The target is a DNA-binding IclR family transcriptional regulator from Burkholderiales.

Target sequence: MSASSDKALSAPIRKSCDLFRLLAGHVVLGLAPGEIAKGLDVSPSWVSVNLPALAAETGFVEQVPGTNRWRLGPALARIGITVATELNAARQNLDELSRRYATPL

Starting minibinder sequence: MSRREKLRERFREVARRADEAARRYVETGDEEIIEDFLEEVAREAGGDTPEGFVLIFAAIAFVMVFASVYSALANS

In silico complex, binder last:
């Protein structure tokens, strides 16, 4: 069983985790600002300040086009693709170098 | 030096640290690695500012994405 430190993450971390968890359940249609405020137990003004800031600075959340609803943004998927692509390229480069030096004849 | 440039540097630093934490987590299965990383970022972010919240959320997002990718590659 986890110690109290595992379950006693600071409030800012818990709030961020809760937002992530909440939006992960609604990845297509998103959630209205009031639904988010209720789900996180925060004021509507907290949502109106922090969600736009998060979107502007990271792209990890976005508004669903034509609505005021929020969902997880595509930037997370782009980061995952970039990492996988760079690792695959590095592996290919190592394979190329291995062939070059392993066949001196 | 602009405030935006400083935030961008902190964002990149958080990504690098999340990368290291995710690699070690996938290798060891030790959840404390992730928790220690997040608490460190929260401590550095300081308080209830939007910038602090952005960095903490980013740390969570980065470590989740990196751990998912590394776990998938390890199983391929």
């Amino acid at each position: 069983m986890s110690a109290s430190s595992d379950k006693a993450l600071s409030a800012p971390i818990r709030k961020s985790c809760d937002l992530f968890r909440l939006l992960a359940g609604h990845v297509v249609l998103g959630l209205a600002p009031g639904e988010i405020a209720k789900g996180l137990d925060v004021s509507p003004s907290w949502v109106s300040v922090n969600l736009p800031a998060l979107a502007a600075e990271t792209g990890f959340v976005e508004q669903v086009p034509g609505t005021n609803r929020w969902r997880l943004g595509p930037a997370l998927a782009r980061i995952g693709i970039t990492v996988a692509t760079e690792l695959n390229a590095a592996r290919q480069n190592l394979d190329e170098l291995s062939r070059r030096y392993a066949t001196p004849l | 030096m602009s405030r935006r440039e400083k935030l961008r540097e902190r964002f990149r630093e958080v990504a690098r640290r999340a990368d290291e934490a995710a690699r070690r987590y996938v290798e060891t299965g030790d959840e404390e690695i992730i928790e220690d990383f997040l608490e460190e970022v929260a401590r550095e972010a300081g308080g209830d500012t939007p910038e602090g919240f952005v960095l903490i959320f980013a740390a969570i997002a980065f470590v989740m994405v990196f751990a998912s990718v590394y776990s998938a590659l390890a199983n391929s």

All structures and binding effects here are model predictions, so experiments might show something different.

The first mutant, F11→W, is predicted to destabilize the complex relative to the starting binder, which serves as the template until a mutant improves on it. In the binder's first helix, F11 rests against target T58 and F60. The tryptophan mutant cannot be placed reliably on the target, so its contacts are unknown, although its larger ring may be hard to accommodate.

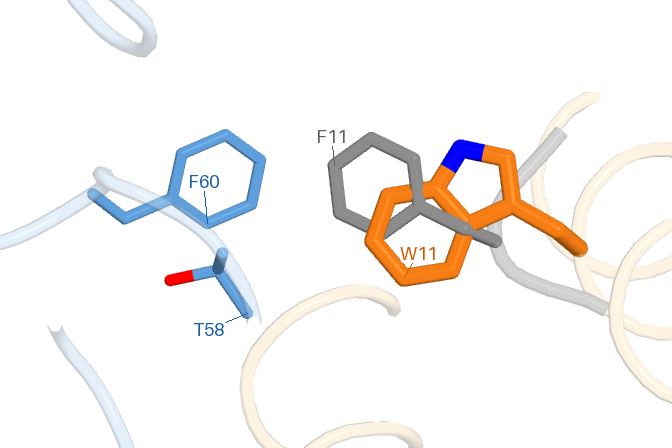
F11→W beside target T58 and F60, with the old side chain in gray, the new one in orange and target residues in blue. The close-ups each come from a single predicted structure, whose polar contacts are dashed; the discussion ignores those that don't recur across predictions.

A58→I, in the binder's third helix, is also predicted to destabilize the complex. The alanine only grazes target F60, and the model gives no dependable arrangement for the mutant. Isoleucine is bulkier and branches close to the backbone, which could crowd this spot. The template is unchanged.

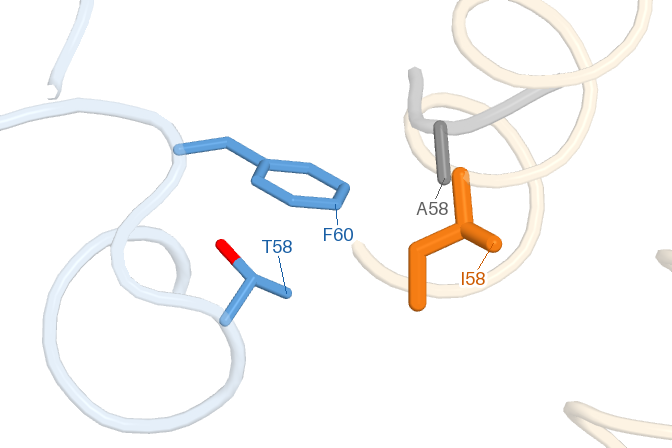
Binder substitution A58→I, shown with target T58 and F60.

With I60→Y, the prediction is a strongly destabilized complex, and the substitution is dropped. Binder I60, on the third helix, lies against target S16, C17 and F20. How the mutant would sit is uncertain, but one possible cost is bringing a hydroxyl, at the tip of a long rigid ring, into a largely nonpolar patch.

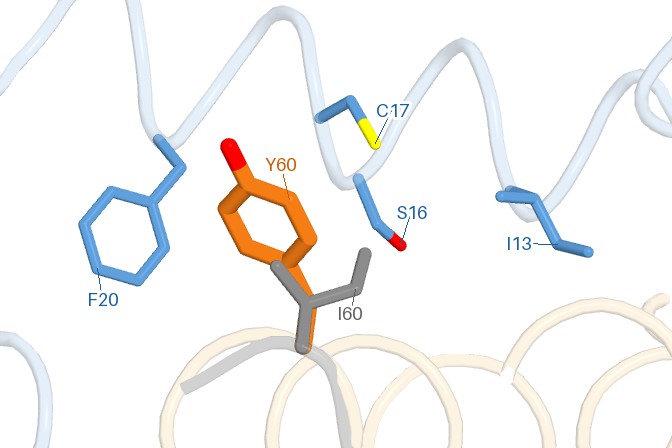
The I60→Y mutant overlaid on the template's pose, with target I13, S16, C17 and F20.

A58→S is predicted to stabilize the complex, and this mutant becomes the template. Where the alanine brushes only target F60, the serine lightly touches both T58 and F60. Taken with the isoleucine result, this suggests a site that suits a small side chain and accepts some polarity, though such faint contacts do not fully explain the gain.

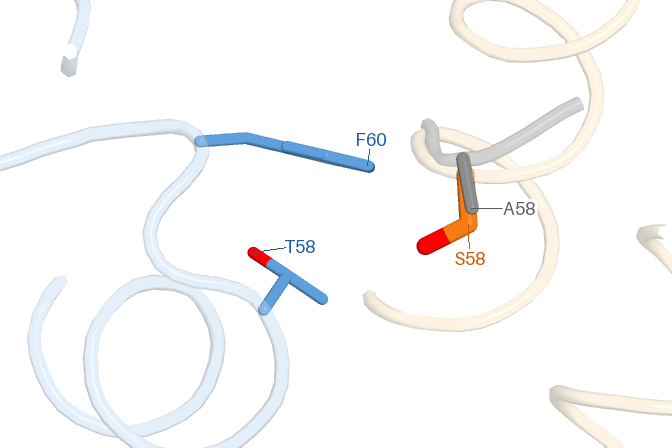
A58→S on the binder, next to T58 and F60 of the target.

The substitution A61→L is predicted to destabilize the complex severely. In the template, this third-helix alanine nestles among target F20, F60 and L76. Those hydrophobic neighbors would suit leucine chemically, so lack of room is the likelier problem, although there is no trustworthy structure of the mutant to confirm it. The binder keeps A61.

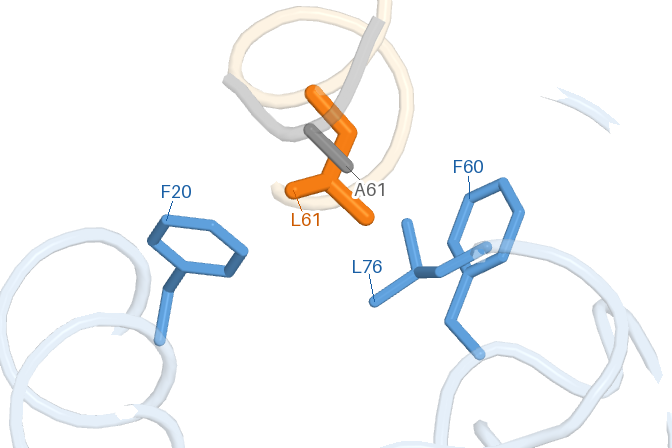
Binder A61→L among target F20, F60 and L76.

For D48→L, in the loop before the binder's third helix, the model predicts a large destabilization of the complex. The aspartate makes only glancing contact with target K15 and W46, and the mutant's placement is unresolved, so the contacts leave the size of the effect unexplained. The negative charge may complement the target lysine, or the aspartate may help shape the loop. D48 stays.

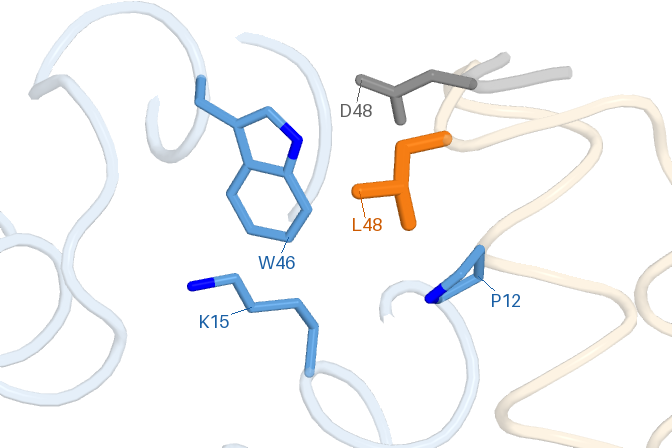
D48→L in the binder, with target P12, K15 and W46.

F62→L is predicted to stabilize the complex and is carried forward. At this third-helix position, phenylalanine and leucine both lean on target F60 and I79. Since the partners are the same, the contacts offer no clear cause. A smaller, more flexible hydrophobic side chain may simply fit them more comfortably than a flat ring does.

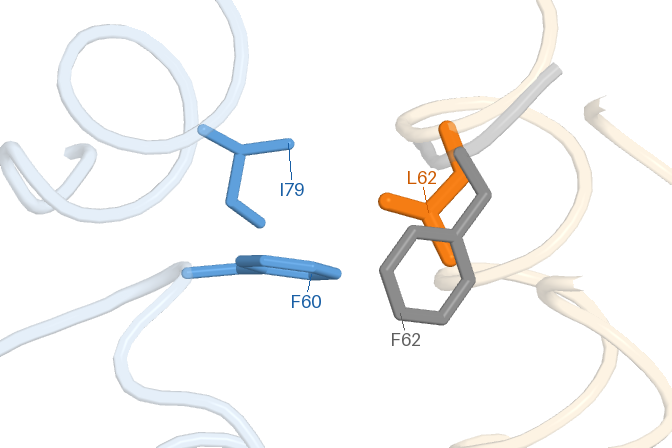
Binder F62→L alongside target F60 and I79.

Near the start of the same helix, F53→L is predicted to destabilize the complex greatly. The phenylalanine spans target L19, W46, N50 and L54, while the leucine keeps the others but no longer reaches L19. Binder V54 picks up a contact with target E57, apparently without making up the loss. This pocket seems to need the reach and broad face of the aromatic ring, and the template retains F53.

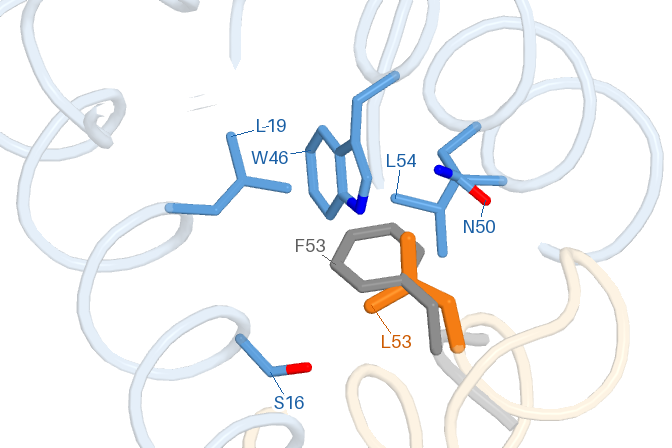
F53→L, drawn with target S16, L19, W46, N50 and L54.

The I60→V mutant has a more stable predicted complex and takes over as the template. Binder I60 touches target I13, S16 and F20 in the preceding template, whereas the valine sits on S16 and C17. Valine keeps the branched, nonpolar character while shedding a carbon, which may let the helix settle more easily against the target.

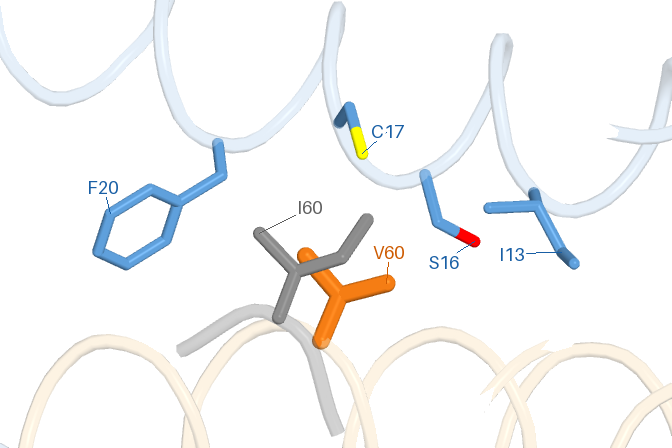
Binder I60→V facing target I13, S16, C17 and F20.

Back in the first helix, F11→L is predicted to stabilize the complex, so it joins the template. The leucine keeps the contact with target T58 and gives up the one with target F60; elsewhere, binder F53 loses contact with target S16. Lost contacts do not explain an improvement by themselves. Still, the order of leucine, then phenylalanine, then tryptophan suggests that less bulk fits better here.

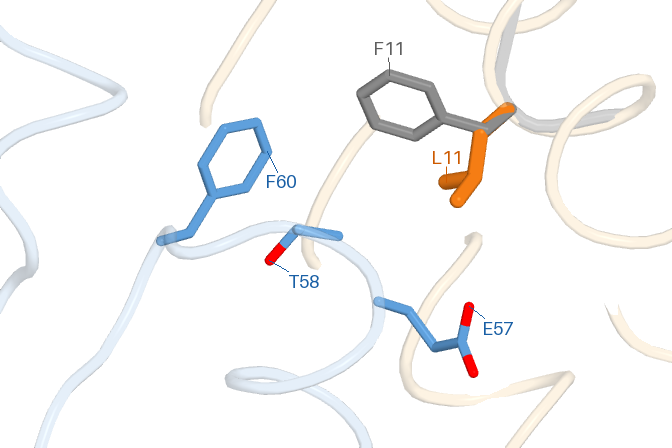
F11→L on the binder, with target E57, T58 and F60.

R4→Y, near the binder's N terminus, is predicted to destabilize the complex and is not kept. The arginine both lies along target E57 and forms a salt bridge with it. Tyrosine still touches the glutamate but has no positive charge to offer, so the missing ion pair is the probable cost.

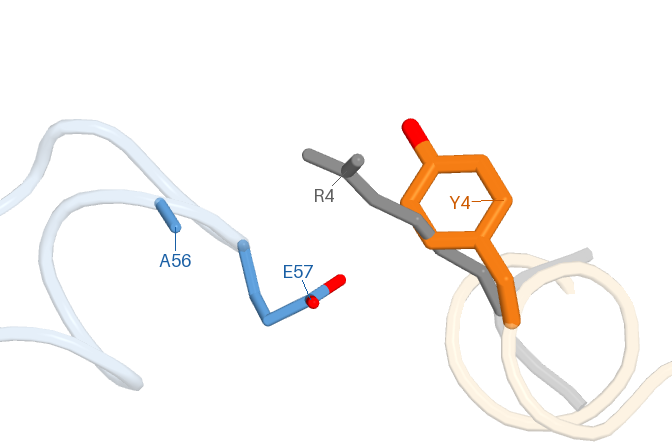
Binder R4→Y near target A56 and E57.

E39→V leaves the predicted stability of the complex about the same. From the binder's second helix, the glutamate hydrogen-bonds to the backbone and side chain of target S10 and rests on I13. Valine merely skims target L9 and I13, while binder E35 loses target L9 and binder F53 gains target S16. The hydrogen bonds may be worth little overall because water competes for them. The template keeps E39.

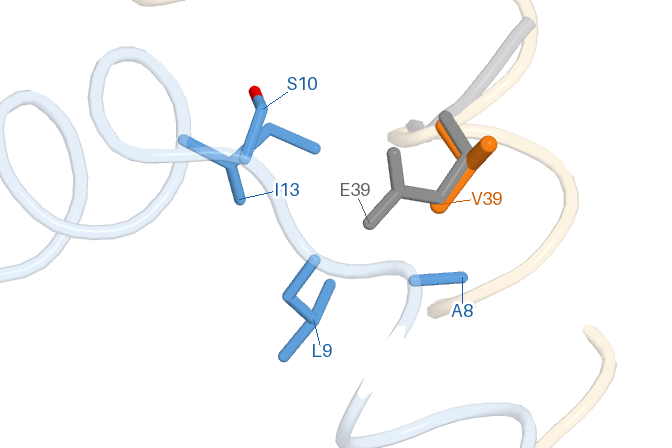
E39→V, shown with target A8, L9, S10 and I13.

The third-helix substitution I56→V is predicted to be essentially neutral. Either side chain covers target P12 and I13, and binder F53 trades its contact with target L54 for one with S16. The extra carbon of isoleucine seems dispensable for covering this hydrophobic spot, but with no gain from removing it, I56 remains.

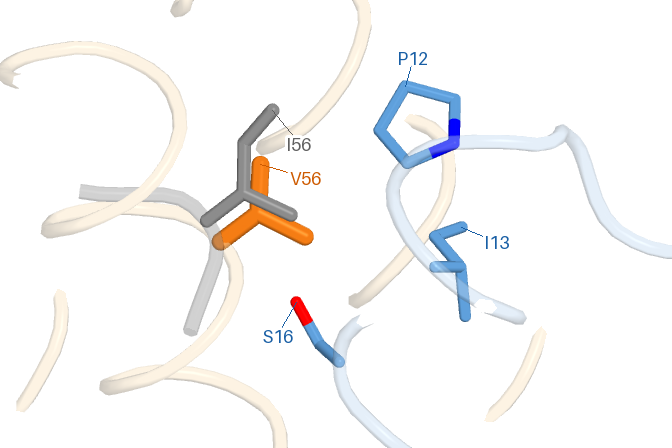
Binder I56→V beside target P12, I13 and S16.

L7→F is predicted neither to stabilize nor to destabilize the complex appreciably. From the binder's first helix, both residues lie against target E57. The ring finds no additional partner and, like leucine, cannot pair with the glutamate's charge, which may be why the two are interchangeable. L7 is retained.

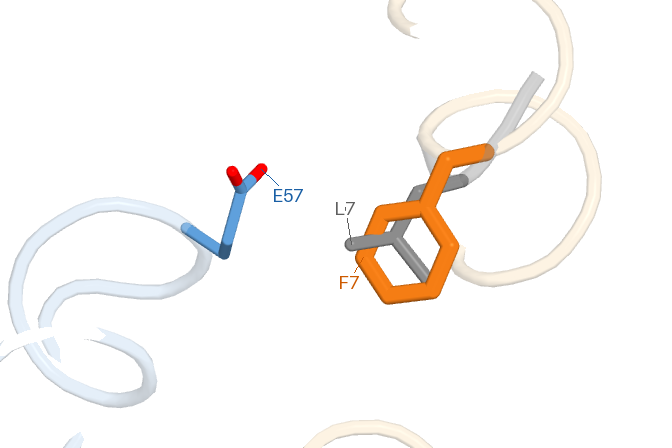
L7→F on the binder, next to target E57.

With V60→F, predicted stability is again little changed, and valine stays in the template. The valine contacts target S16 and C17, while the phenylalanine shifts to C17 and F20. Because a ring is tolerated, size alone is unlikely to explain the earlier tyrosine result. The hydroxyl is the more plausible culprit, with the caveat that the two aromatic mutants come from different templates.

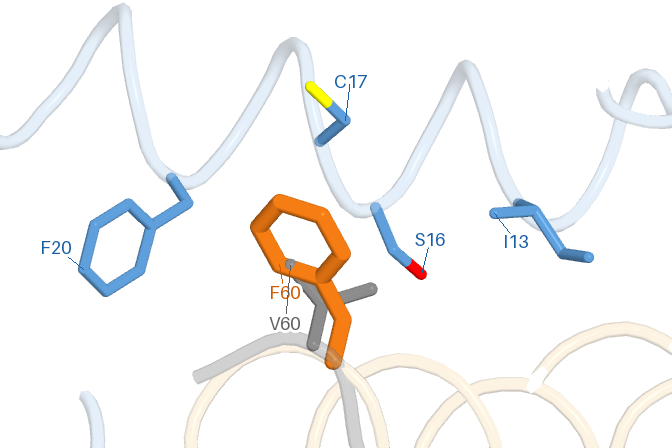
Binder V60→F with target I13, S16, C17 and F20.

Toward the end of the third helix, L73→Y is predicted to stabilize the complex and is adopted. The leucine contacts target L87 and makes a backbone hydrogen bond to R91. Tyrosine preserves both interactions and also lies against R91. Aromatic rings pair well with the long, flat-tipped side chain of arginine, so this added contact is a likely source of the gain.

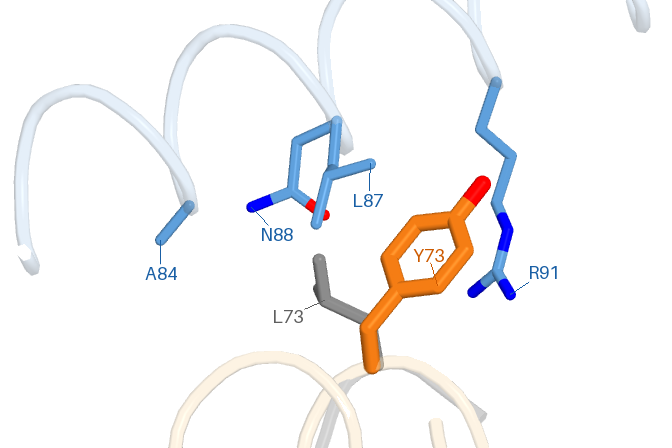
L73→Y, drawn with target A84, L87, N88 and R91.

A61→G makes no appreciable difference to the predicted stability of the complex. The alanine sits against target L76, whereas glycine only brushes F20 and L76. Elsewhere, binder E39 gains contact with target L9, and binder F53 with target K15 and S16. In exchange, binder L11 and M64 part from target T58 and F20, respectively, and binder F57 loses its backbone hydrogen bond to target S16. These shifts may cancel out, and together with the leucine result they suggest that being small matters most here. The template keeps A61.

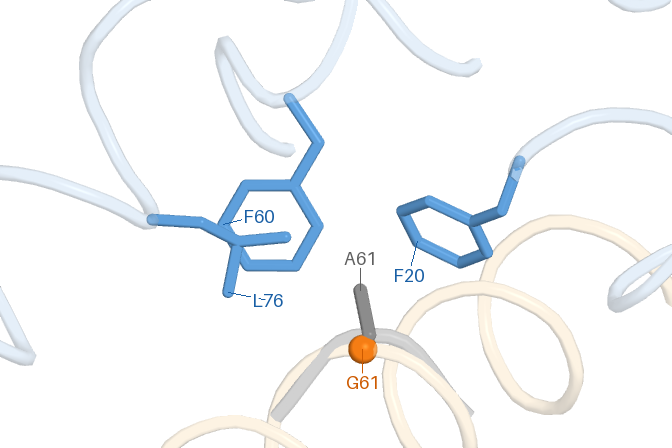
Binder A61→G amid target F20, F60 and L76.

The best design overall is F11→L/A58→S/I60→V/F62→L/L73→Y, which is predicted to form a far more stable complex than the starting binder, with a confidently modelled interface.

Its sequence is: MSRREKLRERLREVARRADEAARRYVETGDEEIIEDFLEEVAREAGGDTPEGFVLIFSAVALVMVFASVYSAYANS

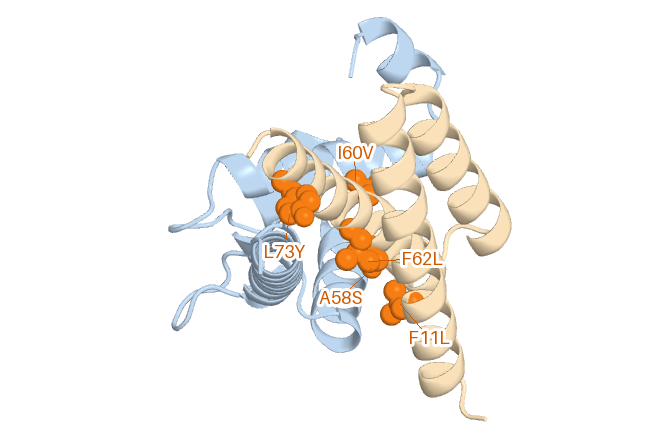
The whole final complex, with the target in pale blue, the binder in pale orange and side chains that differ from the start as orange spheres.

Against this target, the predictions favor a binder whose third helix presents a long, mostly hydrophobic face. Near one end, binder F53 reaches target L19, W46, N50 and L54, and is much better aromatic than leucine. Binder F57, never varied, covers target S16, L19, F20, L54 and F60. Toward the other end, binder F66, V69 and Y70, also untested, line the target helix from I79 to L87, and tyrosine at binder position 73 extends the packing to target R91.

Between these ends, the predictions favor modest side chains on the binder: isoleucine or valine at 56, serine at 58, alanine or glycine at 61, and leucine at 62. Position 60 does best with valine or phenylalanine. Outside this helix, they favor leucine at 11, aspartate at 48, and arginine at 4 to pair with target E57, while binder positions 7 and 39 tolerate the alternatives tried. The binder changes to avoid are added bulk at 11, 58 or 61, tyrosine at 60, loss of the ring at 53, and swapping the charges at 4 or 48 for hydrophobic side chains.